Biochemist: The target is 7,8-dihydroneopterin aldolase from Ectothiorhodospiraceae: MDTVFLREIRLETTIGVTAWERQVRQTLLLDLDLGTDTRPAAESDDIQAAVDYAAVARFVQALAAEGECQLLETLAEHIADELRTQFGLPWVRLRLSKSGILPQCRTVGICIERGEQP

The starting binder is a nanobody, numbered sequentially along its chain: EVQLVESGGGLVQPGGSLRLSCAASGVIPNADLVGWFRQAPGKGREFVATHRNIGKYPRTNYADSVKGRFTISRDNAGNSVYLQMNSLRAEDTAVYYCLFLVIDESRGFEPLAYWGQGTQVTVSS

Predicted structure:
Amino acid sequence: MDTVFLREIRLETTIGVTAWERQVRQTLLLDLDLGTDTRPAAESDDIQAAVDYAAVARFVQALAAEGECQLLETLAEHIADELRTQFGLPWVRLRLSKSGILPQCRTVGICIERGEQP
Amino acid sequence: EVQLVESGGGLVQPGGSLRLSCAASGVIPNADLVGWFRQAPGKGREFVATHRNIGKYPRTNYADSVKGRFTISRDNAGNSVYLQMNSLRAEDTAVYYCLFLVIDESRGFEPLAYWGQGTQVTVSS
């Protein structure tokens, strides 16, 4: 299945469970794979037939800024659900990670896949 | 320079109502998200209500703790946002801040957040 992808989108949110983490906005990294058929856009050379990755990037930034979730898992589910409904995407895969949380590892994160690959 | 000024805070009894207003001074581009956040003493700033005017369908979201009691709205010109707070409780006591967020595509989609100075809401007998 064809995909459009975005890598290392920096998101600012107040995710965490301690009072410390909730007082400090944290930067997360988001990687997206968006399932779509790229052939119509390639055949027509029409930008309106392609996935608007600029609109997607703008959307996830706004969604993360709401800061309503305490867990990476919850935020990841919310992002996946909103992308599929708002952009009509049949399938999304995303990785959401943060760094500097544990002295023993550079990054921690979650990777989820939602919807049906056409 | 753009500044956001909140007003409408104050002291109110439990079960009462307040309406907060937030007005922008200056020109703010069409905001992708407007909203209200609050901070109680010794706690982090928390989400209260937002209106996303981005994507195919605009979304209004509320924190579970205020759902059904608070209503966010925006004027037609988009320079003011409001929060109607009904059935107020002691736990709603906080400084309330408004947010206008613009994501500038020409600058690599970096979010530009404008925050107000805050207005105190105190719910006490």

Where does it sit?

Structural biologist: On the target's helical face from A54 to E66, reaching across to E82 and Q86. Charged R58, E66 and E82 surround the nonpolar F59, A62 and L63. Every structure and outcome we discuss is a computational prediction, with nothing measured.

Biochemist: What happens with I103G and E105L in the binder's CDR3?

Structural biologist: I103 rests against target R58, Q61 and A62, and E105 forms a salt bridge with R58. The mutant scores far below the starting design. No reliable pose emerges, perhaps because it gives up both nonpolar bulk and a charge pair.

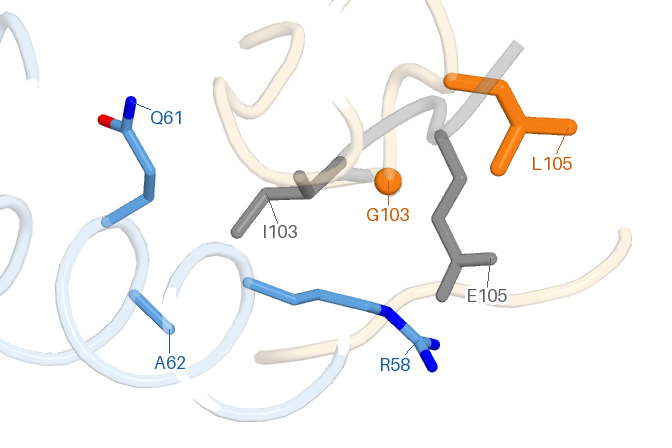
I103G and E105L overlaid on the earlier pose near target R58, Q61 and A62, with old side chains gray, new ones orange and target residues blue. Each close-up shows one of several predicted models, with close polar atoms joined by dashes; some don't hold up in repeat predictions, and the text doesn't count them.

Biochemist: And L33H in CDR1 with G55Y in CDR2?

Structural biologist: L33 lies against target E66, while G55 only grazes F59 and Q86. This pair also lands far below the start. Its placement is uncertain, so contacts offer no explanation.

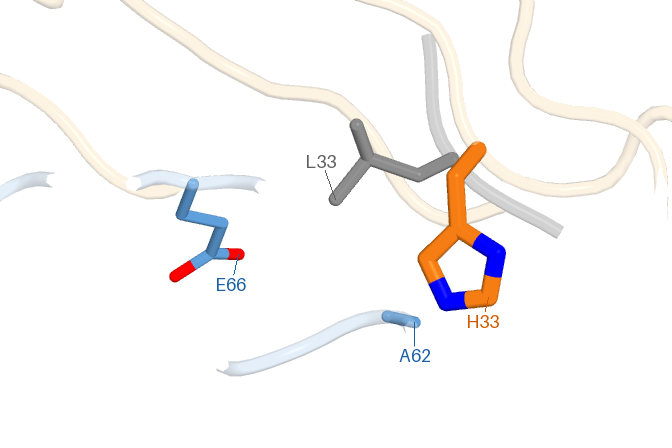
L33H overlaid on the earlier pose, beside target A62 and E66.

Biochemist: How about L101E and P111F in CDR3?

Structural biologist: L101 touches target A65, and P111 brushes Q61. The score falls far below the start, with no dependable pose. Glutamate may be a poor neighbour for alanine, though either mutation could be responsible.

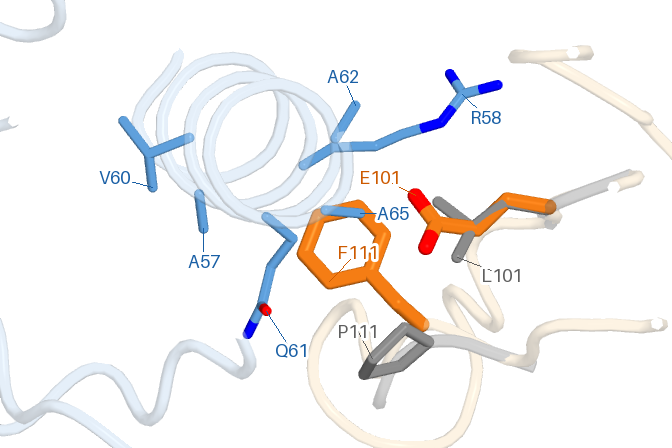
L101E and P111F overlaid on the earlier pose, around target Q61, A62 and A65.

Biochemist: What do R52I and I54V do in CDR2?

Structural biologist: R52 lies across target A62 and L63 and forms salt bridges with E66 and E82. I54 contacts R58 and F59. The mutant scores far above the start and becomes the best design so far. I52 covers target F59, A62 and L63, while V54 keeps the old contacts and adds A55. Binder L33 also moves from E66 to A62. A nonpolar side chain probably suits this patch better than arginine, even at the cost of salt bridges, but the two mutations share the credit.

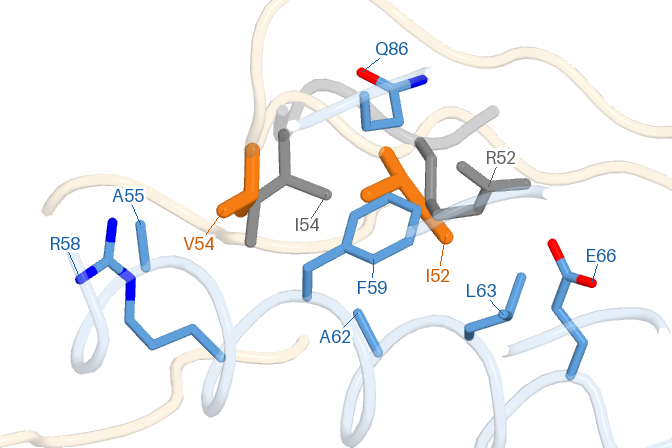
R52I and I54V among target A55, R58, F59, A62 and L63.

Biochemist: On that background, what about P58V in CDR2 and V102R in CDR3?

Structural biologist: Neither original residue has a steady target contact. Together the mutations score above the best design so far, and both carry forward. The V58 backbone hydrogen-bonds to target Q86, while binder K56 loses its bonds there. Binder Y57 gains contacts with target A55, F59 and F87. Replacing proline may let the loop settle differently. R102 has no steady contact, and its contribution is unknown.

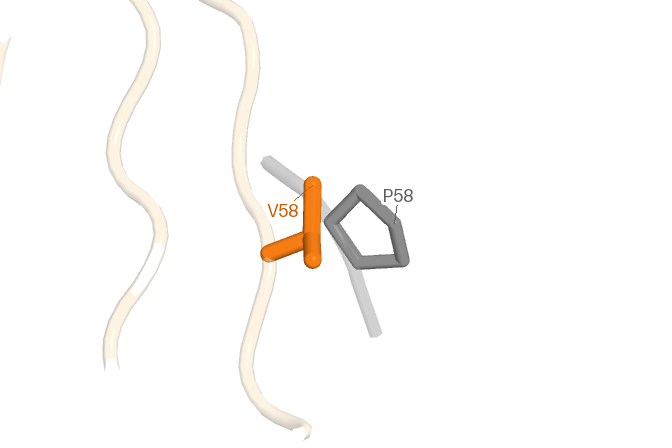
P58V, with no target residue close enough to be drawn.

Biochemist: Suppose CDR2 then takes I52L and V58I?

Structural biologist: I52 covers target F59, A62 and L63, and V58 bonds to Q86. That scores below the best design so far. Leucine reaches the same residues, but I58 loses the hydrogen bond and merely skims Q86. That loss, or leucine's different shape, could explain it.

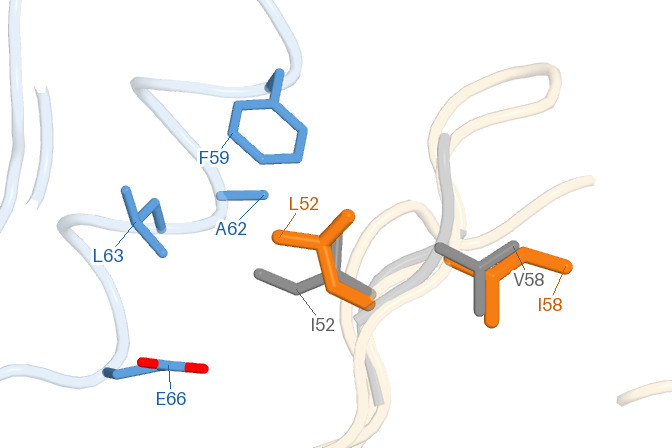
I52L and V58I near target F59, A62 and L63.

Biochemist: What of D32Q in CDR1, with F109Y and P111S in CDR3?

Structural biologist: D32 pairs with target R58. F109 lies on A54, A57 and R58, with a backbone hydrogen bond to Q61, and P111 grazes E12 and Q61. The result is far below the best design so far. Q32 touches R58 without a salt bridge, and Y109 loses both alanines. A charge pair and nonpolar packing disappear together, and both may matter.

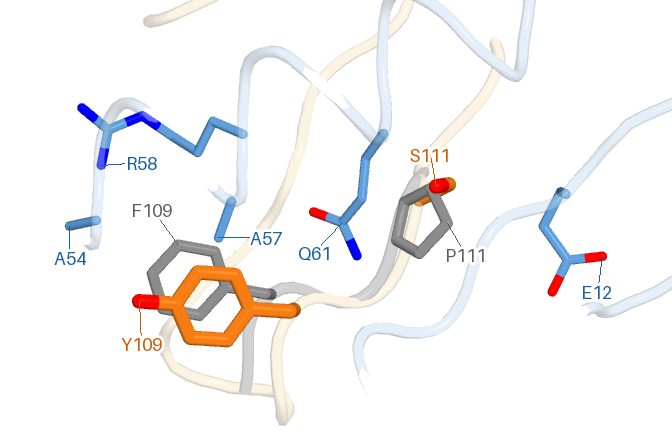
F109Y and P111S beside target A54, A57, R58 and Q61.

Biochemist: And L33K, R59N and I103E, one in each CDR?

Structural biologist: L33 touches target A62. Binder R59 lies along target F59 and L63 and forms salt bridges with E66 and E82, while I103 contacts R58, Q61 and A62. This mutant scores far below the best design so far and has no trustworthy pose. Putting charges near A62 while removing those bridges is plausibly costly.

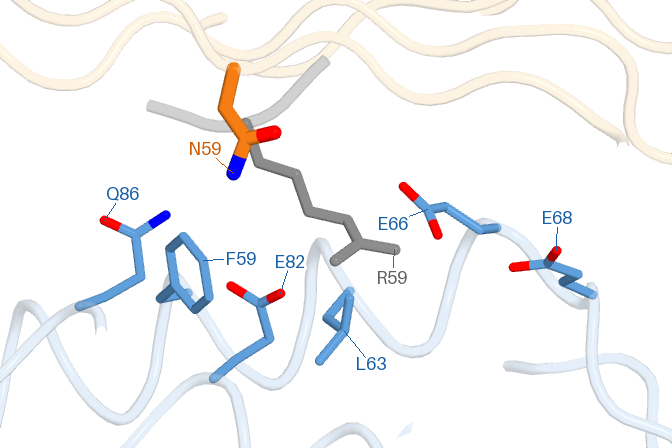
R59N overlaid on the earlier pose, near target F59, L63, E66 and E82.

Biochemist: How do T50K in CDR2 and P111V in CDR3 fare?

Structural biologist: T50 hydrogen-bonds to target E66, and P111 lightly touches E12 and Q61. They come in far below the best design so far. The pose shifts: K50 bonds to the backbone of target L63, V111 meets E12, and binder L33 leaves A62. Lysine may be too long here, despite the nearby negative charge.

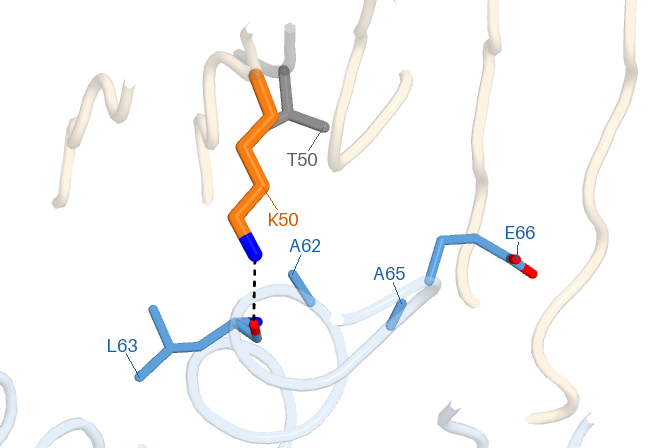
T50K beside target A62, L63 and E66.

Biochemist: What if we take I52N with F109L?

Structural biologist: I52 spans target F59, A62 and L63, while F109 covers A54, A57 and R58. The score ends up far below the best design so far. N52 retains only F59, and L109 loses both alanines. Thinner coverage of two nonpolar patches is the likely reason.

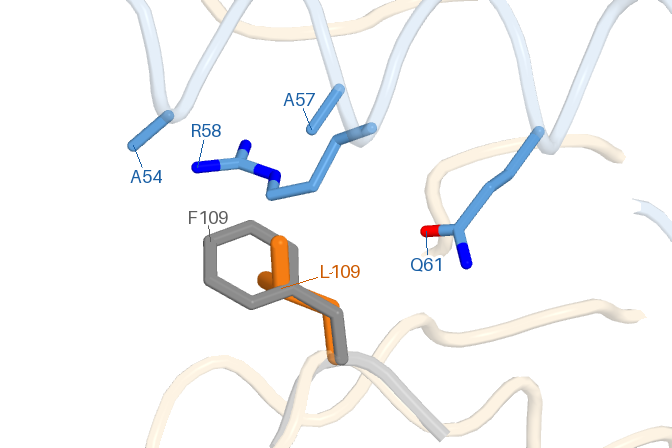
F109L near target A54, A57, R58 and Q61.

Biochemist: And D32S with Y57N in CDR2?

Structural biologist: D32 has its salt bridge to target R58, and Y57 contacts A55, F59, Q86 and F87. The mutant sits far below the best design so far. Its pose is unresolved, but serine cannot supply the charge, and asparagine has much less surface than tyrosine.

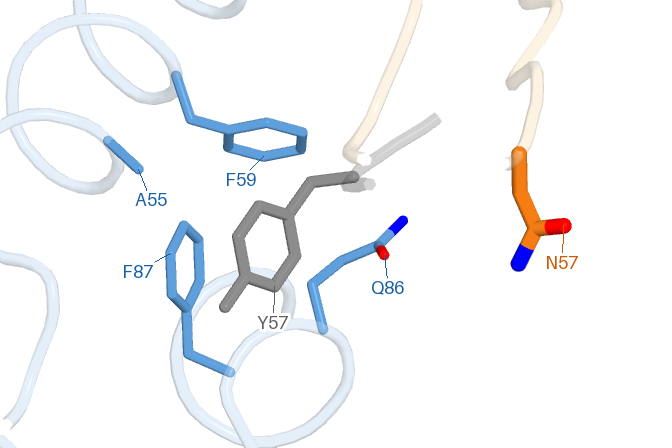
Y57N overlaid on the earlier pose, among target A55, F59, Q86 and F87.

Biochemist: What about A31V in CDR1 with I52V?

Structural biologist: A31 has no lasting target contact, and I52 rests on F59, A62 and L63. This scores below the best design so far. V31 still makes no steady contact, and V52 loses L63, suggesting that valine is too short to span the patch.

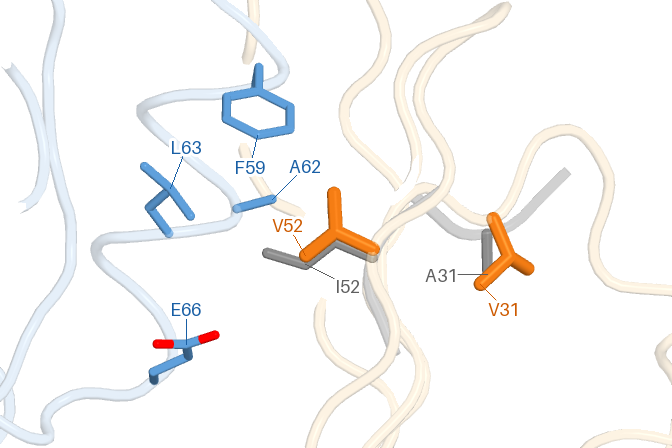
I52V and A31V, with target F59, A62 and L63.

Biochemist: And A31V with L101Y and I103V?

Structural biologist: A31 stays clear of the target, L101 now just brushes A62 and A65, and I103 contacts R58, Q61 and A62. The combination scores above the best design so far, so all three mutations are kept. Y101 lies across target Q61, A62 and A65, V103 keeps R58 and Q61, and V31 remains without a steady contact. The ring probably covers the helix more fully, though no mutant isolates its effect.

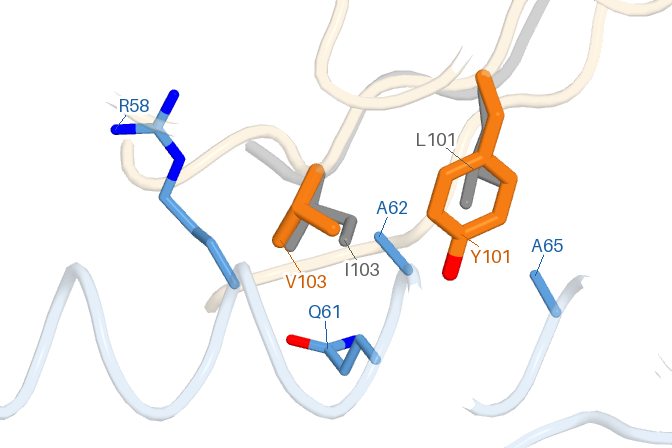
I103V and L101Y against target R58, Q61, A62 and A65.

Biochemist: From there, what do I52E, V58N and Y101L give?

Structural biologist: I52 covers the target's nonpolar patch, V58 bonds to Q86, and Y101 spans Q61, A62 and A65. The mutant drops far below the best design so far. It docks differently, with E52 meeting target Q26, T27 and K98, and L101 touching I15. A charge at binder position 52 may suit the original site poorly.

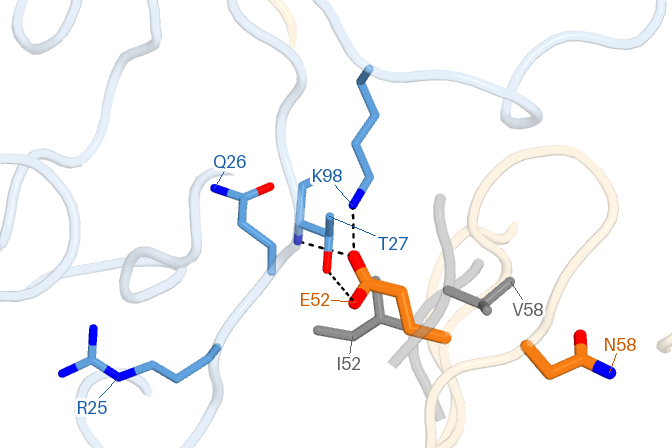
I52E and V58N near target Q26, T27 and K98, with the old binder overlaid on the new pose.

Biochemist: How about I52S, E105D and P111Y?

Structural biologist: I52 sits on target F59, A62 and L63, E105 pairs with R58, and P111 skims E12 and Q61. These score far below the best design so far. S52 hardly reaches A62, and D105 loses the salt bridge. Y111 adds a hydrogen bond to Q61, apparently too little to offset the shorter side chains.

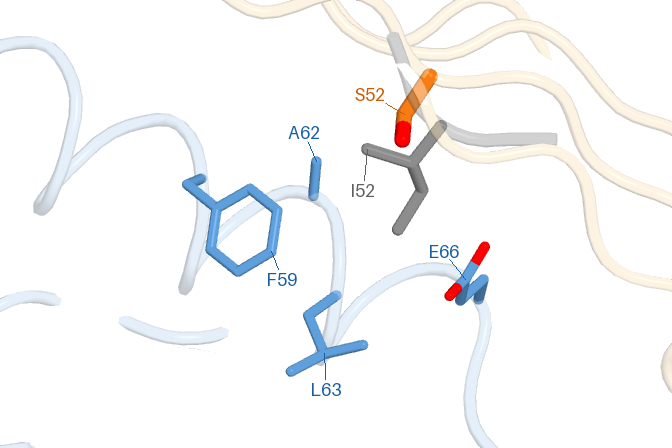
I52S beside target F59, A62 and L63.

Biochemist: What happens with Y57N, Y101L and V103Y?

Structural biologist: Y57 touches target A55, F59, Q86 and F87. Y101 lies on Q61, A62 and A65, and V103 on R58 and Q61. The outcome is far below the best design so far. N57 keeps only F59 and F87, L101 moves to I15, and Y103 bonds to Q61 but leaves R58. Binder E105 loses its salt bridge too. A ring at 103 seems unable to replace those removed.

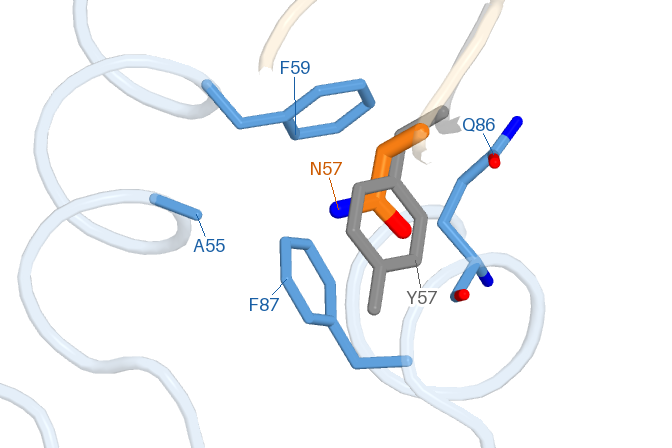
Y57N among target A55, F59, Q86 and F87.

Biochemist: And L33E with Y57I?

Structural biologist: L33 contacts target A62, while Y57 reaches A55, F59, Q86 and F87. Their replacement scores far below the best design so far. E33 still touches A62 but brings its negative charge close to target E66. I57 loses A55, and binder V58 loses its bond to Q86. Repulsion and reduced coverage may both contribute.

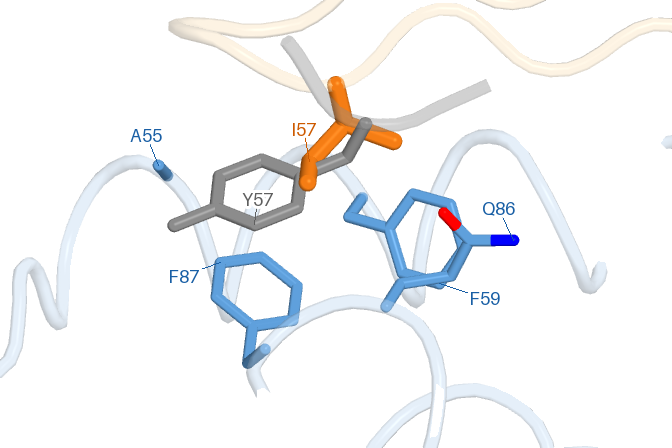
Y57I near target A55, F59, Q86 and F87.

Biochemist: What do I52T and R59L do?

Structural biologist: I52 covers target F59, A62 and L63. Binder R59 touches L63 and pairs with E66 and E82. The mutant scores far below the best design so far. T52 keeps only F59, and L59 touches E82 but cannot form salt bridges. The bond from V58 to Q86 also goes. Nonpolar coverage and charge pairing probably both suffer.

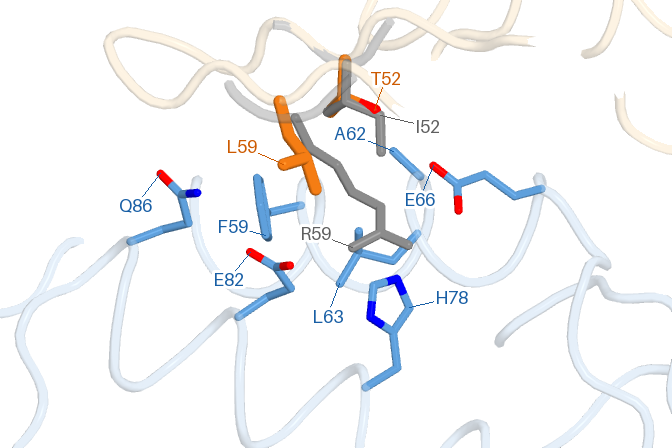
R59L and I52T around target F59, L63, E66 and E82.

Biochemist: Which design is best overall?

Structural biologist: The one carrying A31V, R52I, I54V, P58V, L101Y, V102R and I103V. It scores far above the start, with a confidently predicted interface: EVQLVESGGGLVQPGGSLRLSCAASGVIPNVDLVGWFRQAPGKGREFVATHINVGKYVRTNYADSVKGRFTISRDNAGNSVYLQMNSLRAEDTAVYYCLFYRVDESRGFEPLAYWGQGTQVTVSS

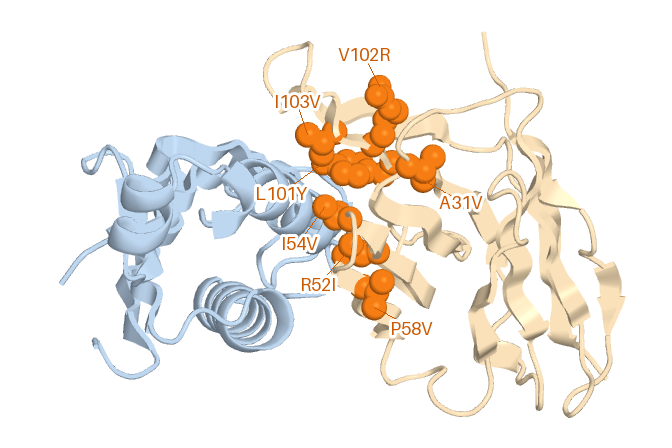
The whole final complex, with the target pale blue, the binder pale orange and side chains that differ from the start as orange spheres.

Biochemist: So what does this target want from a binder?

Structural biologist: The predictions favor nonpolar coverage of the helix, edged by complementary charges. That means isoleucine at binder position 52 over target F59, A62 and L63, with valine at 54 and leucine at 33 nearby. They favor aromatic rings at binder 57, 101 and 109: tyrosine against target F59 and F87, tyrosine across Q61, A62 and A65, and phenylalanine over A54 and A57.

At the edges, binder D32 and E105 pair with target R58, and binder R59 with E66 and E82. Binder T50 hydrogen-bonds to E66, and the V58 backbone to Q86.

Since every mutant combines mutations, these preferences are inferences. The predictions argue against short, polar or charged side chains at binder 52, shrinking those rings, placing an acid beside target E66, and giving up the flanking salt bridges.